# A nanobody against archaeal Rpo11

The binder covers the face of a beta sheet, part of a neighbouring helix and a loop on Rpo11, a subunit of archaeal DNA-directed RNA polymerase. All structures and binding outcomes here are computed, and none is measured.

Target sequence: MELELVEKCGTAVRLKIRGEGHTFCNVLRKKLHEDDRVETAAYSIDHPLLEHPEMYIKVKKGKSPKRALIRAAKKLVEDYEEVQKKMEKALKDRK

Starting nanobody: QVQLQESGGGLVQPGGSLRLSCAASGTSIDNLFMGWYRQAPGKERELVASIDLFGKTSYAESVEGRFTISRDNVKNTLYLQMNSLKPEDTAMYYCRDYSYGSWGQGTQVTVSS

Predicted complex (target, then binder):
Amino acid sequence: MELELVEKCGTAVRLKIRGEGHTFCNVLRKKLHEDDRVETAAYSIDHPLLEHPEMYIKVKKGKSPKRALIRAAKKLVEDYEEVQKKMEKALKDRK
Amino acid sequence: QVQLQESGGGLVQPGGSLRLSCAASGTSIDNLFMGWYRQAPGKERELVASIDLFGKTSYAESVEGRFTISRDNVKNTLYLQMNSLKPEDTAMYYCRDYSYGSWGQGTQVTVSS
Repeated sequence: MELELVEKCGTAVRLKIRGEGHTFCNVLRKKLHEDDRVETAAYSIDHPLLEHPEMYIKVKKGKSPKRALIRAAKKLVEDYEEVQKKMEKALKDRK
Repeated sequence: QVQLQESGGGLVQPGGSLRLSCAASGTSIDNLFMGWYRQAPGKERELVASIDLFGKTSYAESVEGRFTISRDNVKNTLYLQMNSLKPEDTAMYYCRDYSYGSWGQGTQVTVSS
């Protein structure tokens, strides 16, 4: 996965994302929307009018889109660790 | 949560014009990356025009120069101005929100003499 800042306007950024698909982009977009500091997040992959996969993040005035992205990524790691724990328990309870 | 409602479709003669509207609710249209899609019978849904969070517009080659996408922040509405309509533009037209993944229910455009 490679991230490139394509454009910044006020508290909004447009990022190019290489090497990721809908699975990653969709969960990241949803996680970003859970953050009270985020006004909106969007992504487009294989958009016929765009040159590359893109993600958009707009945050509230005085907030950082970069920090919001980092927080969302950290929260996703925590969510997957919880999934792992629950799966290990379920498999252990069954023979 | 975003809800989208299209209107403004209808029957029009070749060379005519229509203006489609997509009323958004649930958030300000300033926070939406949006587009117009169309689907003719038996074909896949195709992107016609889009407008991103920065106001940058993009158009499918088949409609460039004839169609104009725009938005009105006061009315919270996305527009598609369609000029010089052709029979090939006959389709169900949908608005799409890329921020929350919402679709409208569509409005029919029929171009026939």

Numbering is sequential along each chain, without an antibody scheme. In the starting binder's CDR1, F33 rests on target A42, S44 and Y56, and N31 hydrogen-bonds to target T40 and K58. In CDR2, D52, L53 and F54 gather around target Y56, with F54 extending over the adjacent strands. In CDR3, Y98, S99 and Y100 meet target R29, T40 and H33, respectively.

## Mutant 1

Here is what Y to N at position 98 does to this binder: it lowers predicted affinity. Binder Y98 holds target R29 through a backbone hydrogen bond, which asparagine could also make, so that contact does not explain why the mutant lacks a reliable pose. The starting design remains the running best.

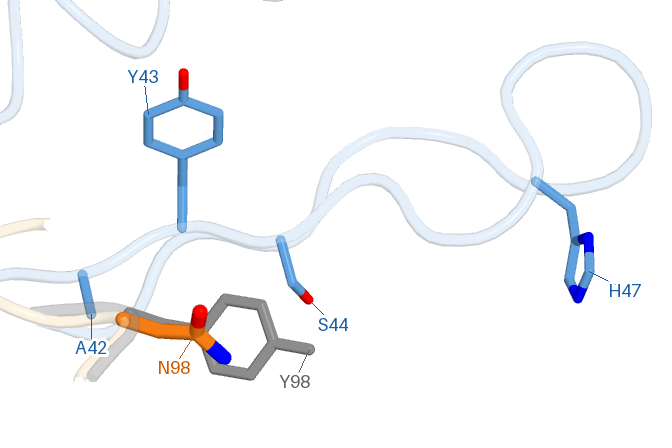
Y to N at position 98, with the old side chain gray, the new one orange, and target A42, Y43, S44 and H47 blue. Throughout, dashed lines are the polar contacts of just the one model drawn; only those that persist from model to model count as bonds in the text.

## Mutant 2

The mutant with F to Y at both positions 33 and 54, set against the running best, is predicted to bind far more weakly. Its placement is uncertain. Both rings originally lie on the target's sheet, where an added hydroxyl may lack room or a partner.

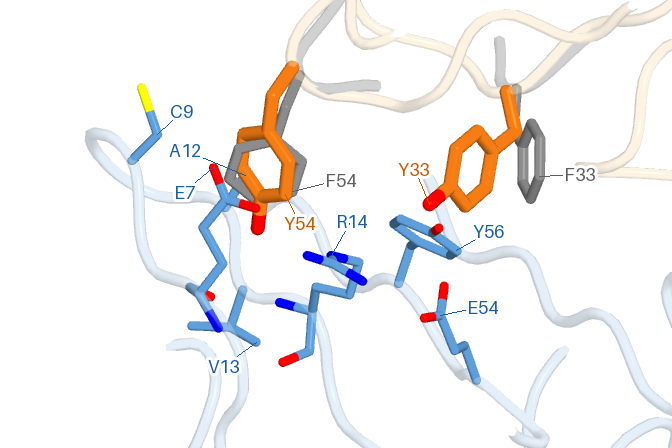
F to Y at positions 33 and 54, overlaid on the earlier pose near target C9, A12, R14 and Y56.

## Mutant 3

The model estimates that F to Y at position 33 with S to N at position 99 boosts binding. Binder Y33 keeps the ring's packing and adds a hydrogen bond to target S44. Binder N99 retains the bond to target T40 and also reaches A41 and A42.

Elsewhere, binder D52 gains a hydrogen bond to target Y56, while binder N31 leaves target T40 and binder F54 leaves target K8. Both swaps enter the running best and share the credit. Since Y33 is tolerated here, position 54 is the likelier culprit in mutant 2.

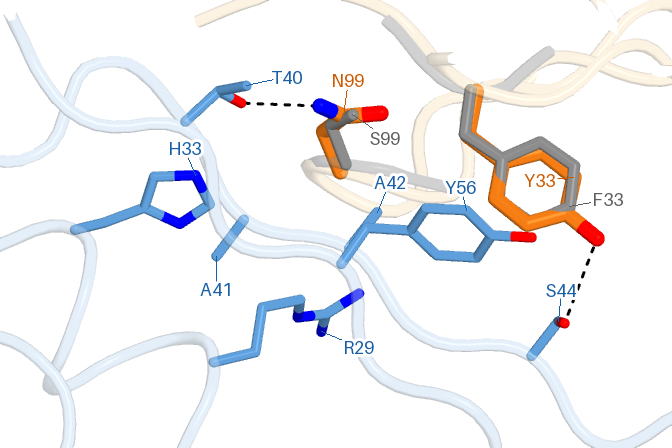
F to Y at position 33 and S to N at position 99, with target T40, A41, A42, S44 and Y56.

## Mutant 4

The predicted effect of N to V at position 99 with G to N at position 101 is severely detrimental, and no dependable pose emerges. Valine's side chain cannot hydrogen-bond to target T40, which may explain the loss. Binder G101 only grazes target R29, but its flexibility could also matter.

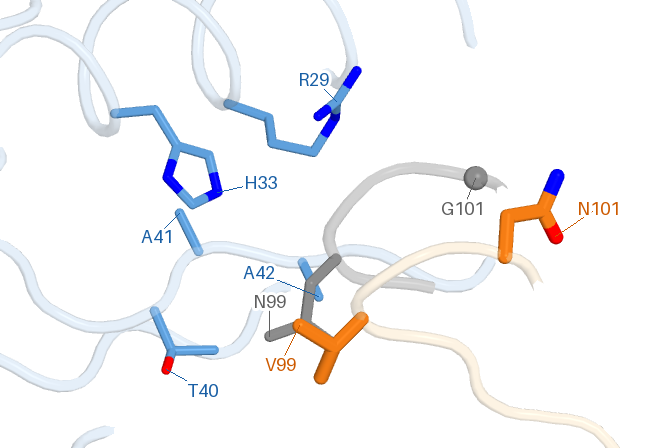
N to V at position 99 and G to N at position 101, with target R29, H33 and T40.

## Mutant 5

Y to L at position 98 sharply lowers predicted affinity. The model cannot place this mutant with confidence. The old bond to target R29 uses the binder's backbone, so the contacts offer no clear reason.

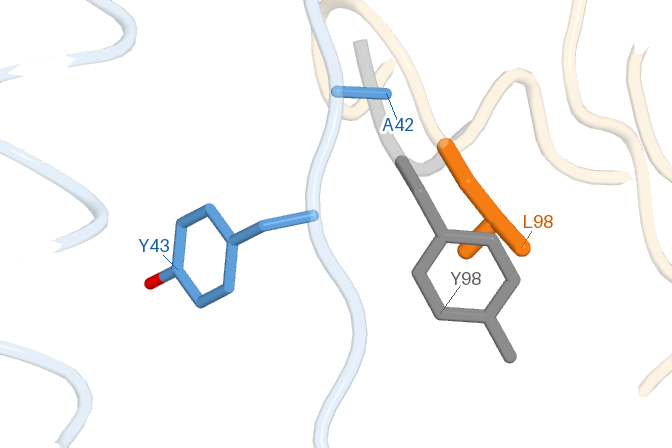
Y to L at position 98, with target A42 and Y43.

## Mutant 6

The mutant with Y to E at position 98 is modelled as roughly equivalent to the running best. The backbone bond to target R29 survives, but the new negative charge forms no salt bridge. The aromatic ring appears dispensable, though this swap is not kept.

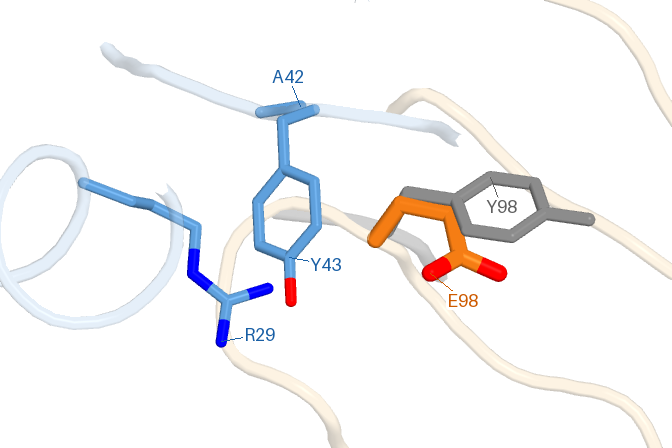
Y to E at position 98, with target R29, A42 and Y43.

## Mutant 7

The model estimates that N to D at position 31 with D to F at position 52 greatly diminishes binding, leaving the pose unresolved. In the running best, binder N31 hydrogen-bonds to target K58, and binder D52 to target Y56. Aspartate could plausibly still pair with the lysine, whereas phenylalanine is bulky and cannot replace the bond to tyrosine. Neither swap is tested alone.

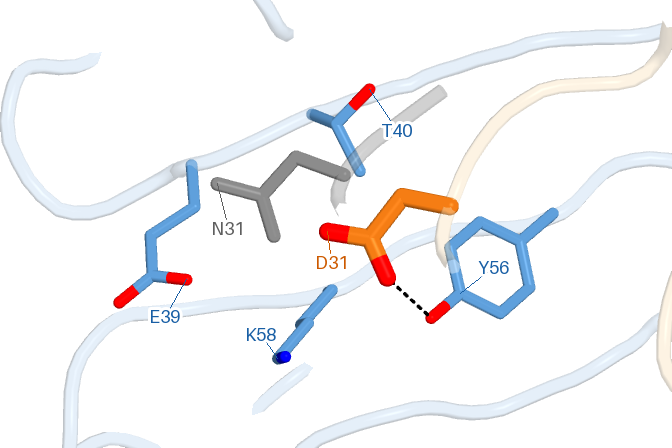
N to D at position 31, with target E39, T40, Y56 and K58.

## Mutant 8

The computed effect of Y to N at position 98, now made alongside Y33 and N99, is favorable. Binder N98 keeps the backbone bond to target R29 and adds a backbone-to-backbone hydrogen bond with target Y43, the kind that joins beta strands. The swap joins the running best, even though binder R96 now sits near the like charge of target R29.

The same swap hurts in mutant 1. Its value depends on the surrounding sequence, perhaps because the earlier changes let CDR3 settle closer to the strand.

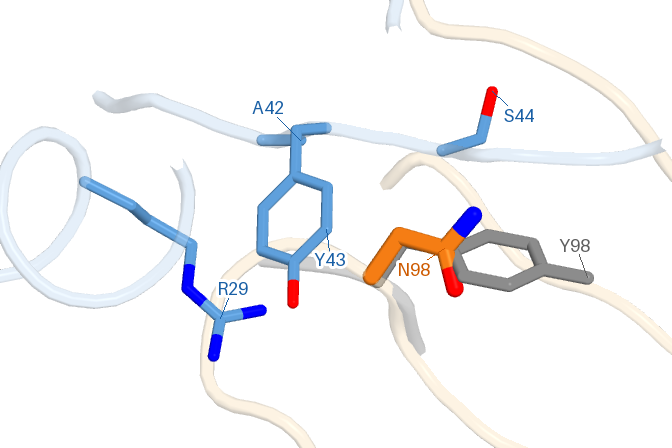
Y to N at position 98, with target R29, A42, Y43 and S44.

## Mutant 9

Here is what F to R at position 54 does: it steeply lowers predicted affinity. Binder F54 covers target E7, C9, A12, V13 and R14, while the mutant finds no convincing fit. Arginine probably suits the nonpolar centre of this patch poorly and may be repelled by target R14.

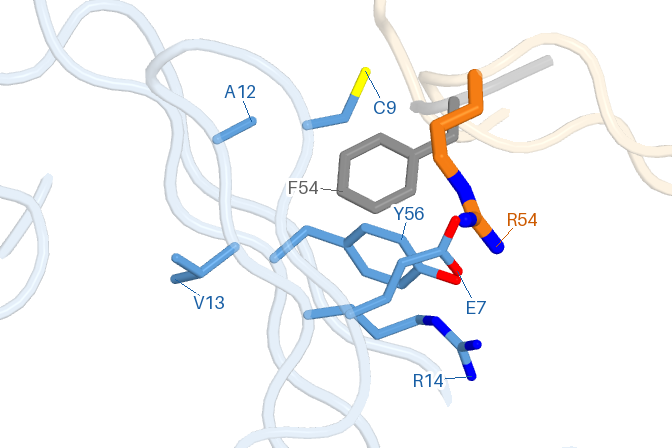
F to R at position 54, overlaid on the earlier pose near target E7, C9, A12, V13 and R14.

## Mutant 10

The mutant with N to Q at position 31 and Y to L at position 33 is expected to bind far more weakly than the running best. Its orientation is unclear. Leucine lacks the ring that lies on target A42 and Y56 and the hydroxyl that bonds to target S44. Glutamine may also be too long to copy binder N31's current bonds to target E39 and K58.

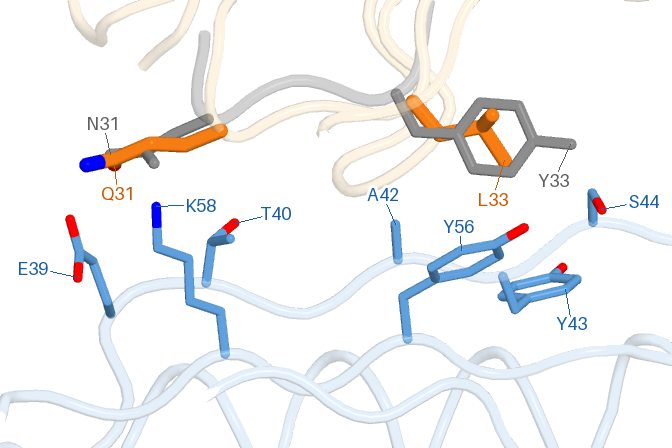
N to Q at position 31 and Y to L at position 33, overlaid on the earlier pose near target E39, S44, Y56 and K58.

## Mutant 11

The model estimates that L to H at position 53 with N to E at position 98 strongly diminishes binding, and it offers no trustworthy complex. Histidine brings polarity where binder L53 nestles against target T40 and Y56. Replacing binder N98 may also forfeit the bond to target Y43, which glutamate does not make in mutant 6.

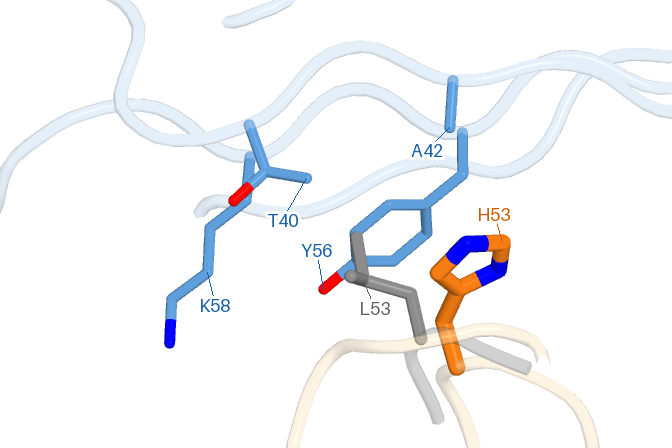
L to H at position 53, with target T40, A42, Y56 and K58.

## Mutant 12

The predicted effect of D to E at position 52 is highly detrimental, with no settled pose. The charge is unchanged and the side chain is only one carbon longer. This suggests that binder D52's packing and hydrogen bond with target Y56 depend on a precise reach.

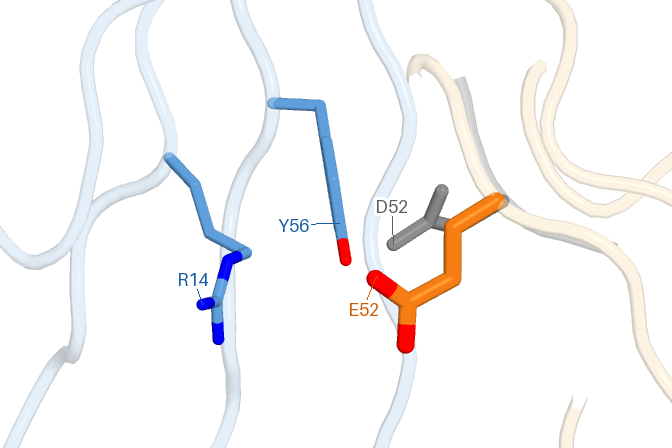
D to E at position 52, overlaid on the earlier pose near target R14 and Y56.

## Mutant 13

Together, D to F at position 52 and F to I at position 54 drastically lower predicted affinity. The binding geometry becomes doubtful. The first swap removes the carboxylate that bonds to target Y56, and the second puts a branched chain where a flat ring covers the strands. Either could be responsible.

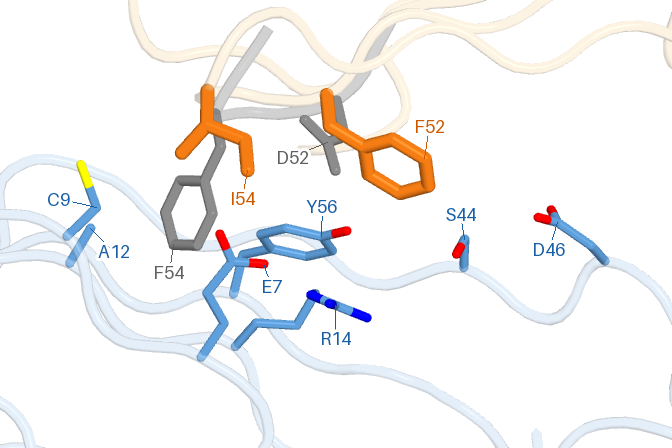
D to F at position 52 and F to I at position 54, overlaid on the earlier pose near target C9, A12, R14 and Y56.

## Mutant 14

The mutant with N to L at position 98 and N to V at position 99, set against the running best, is a far weaker predicted binder. It cannot be positioned reliably. The asparagines bond to target R29, Y43 and T40, and nonpolar replacements may upset both those bonds and the loop's shape, consistent with mutants 4 and 5.

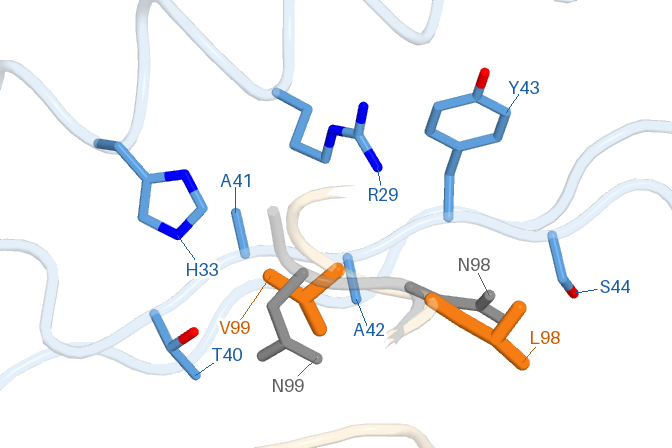
N to L at position 98 and N to V at position 99, overlaid on the earlier pose near target R29, T40 and Y43.

## Mutant 15

The model estimates that N to Y at position 98 with Y to L at position 100 greatly diminishes binding and leaves the interface ill-defined. Restoring tyrosine may undo the backbone pairing with target Y43, while leucine removes the ring that leans on target H33.

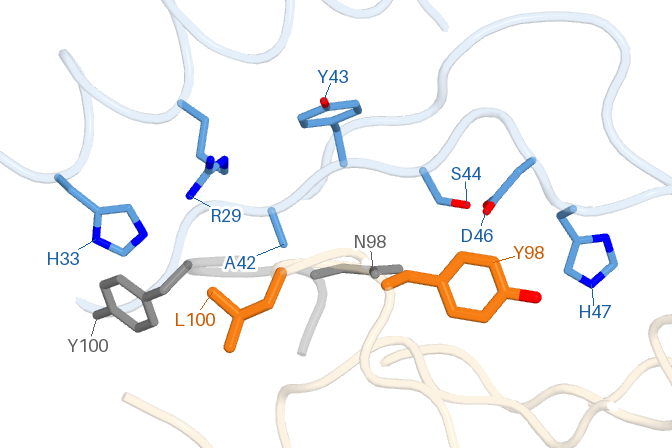
N to Y at position 98 and Y to L at position 100, with target R29, H33 and Y43.

## Mutant 16

The computed effect of F to R at position 54 with R to Q at position 96 is severely detrimental, yielding no credible pose. Neutralizing binder R96 should ease repulsion from target R29, but any relief fails to offset the arginine at 54, which is damaging alone in mutant 9.

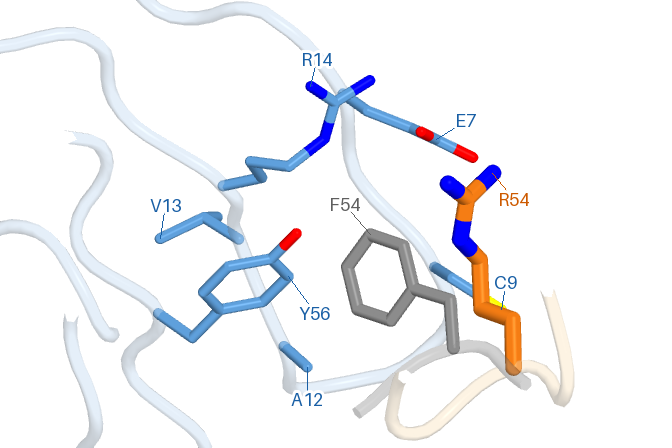
F to R at position 54, overlaid on the earlier pose near target C9, A12, V13 and R14.

## Mutant 17

Here is what S to Y at position 58 and G to D at position 101 do together: they raise predicted affinity. Binder S58 has no lasting contact in the running best, whereas Y58 reaches the target loop at H47, P48 and L49, whose rings and nonpolar surface suit an aromatic partner. Where glycine only brushes target R29, binder D101 forms a salt bridge.

Binder N98 gains another hydrogen bond to the backbone of target Y43, and binder N31 trades its bond to target E39 for packing against T40. Both swaps are kept, and their separate contributions are unknown.

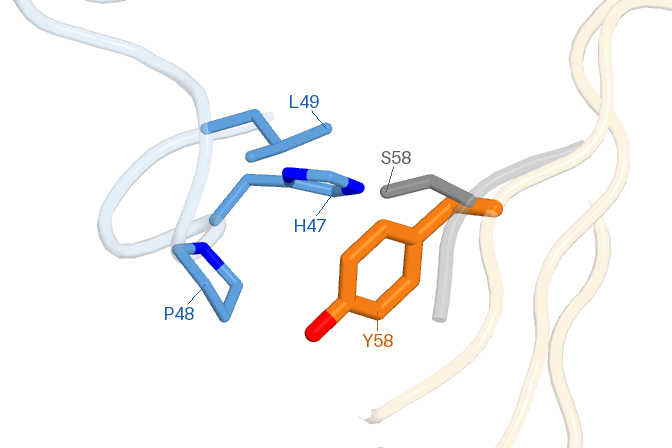
S to Y at position 58, with target H47, P48 and L49.

## The resulting design

Mutant 17 is the best overall, with a confidently modelled interface and far better predicted binding than the start. Its new residues are Y33, Y58, N98, N99 and D101.

Final sequence: QVQLQESGGGLVQPGGSLRLSCAASGTSIDNLYMGWYRQAPGKERELVASIDLFGKTYYAESVEGRFTISRDNVKNTLYLQMNSLKPEDTAMYYCRDNNYDSWGQGTQVTVSS

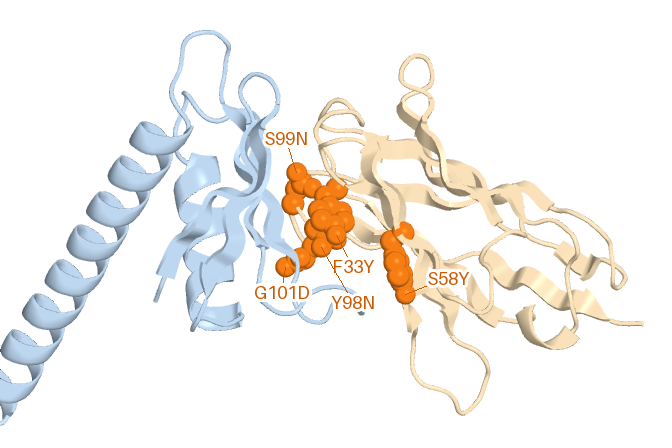
The whole final complex, with the target pale blue, the binder pale orange and side chains that differ from the start as orange spheres.

## What this target wants

On the target's sheet, the predictions favor aromatic binder residues: tyrosine at 33 over target A42, S44 and Y56, and phenylalanine at 54 over target C9, A12 and V13. Around target Y56 they favor a short aspartate at 52 and a nonpolar leucine at 53, with asparagine at 31 bonding to target K58. Binder tyrosines at 58 and 100 cover the target's loop and H33, respectively.

In CDR3, they favor small polar side chains: asparagine at 99 for target T40, aspartate at 101 for target R29, and asparagine at 98, whose backbone pairs with target Y43. That last choice helps only once binder Y33 and N99 are in place.

The clearest things to avoid in the binder are glutamate at 52, arginine at 54 and leucine at 98, each very costly to predicted binding by itself. Preferences at the other positions rest on paired swaps and are less certain.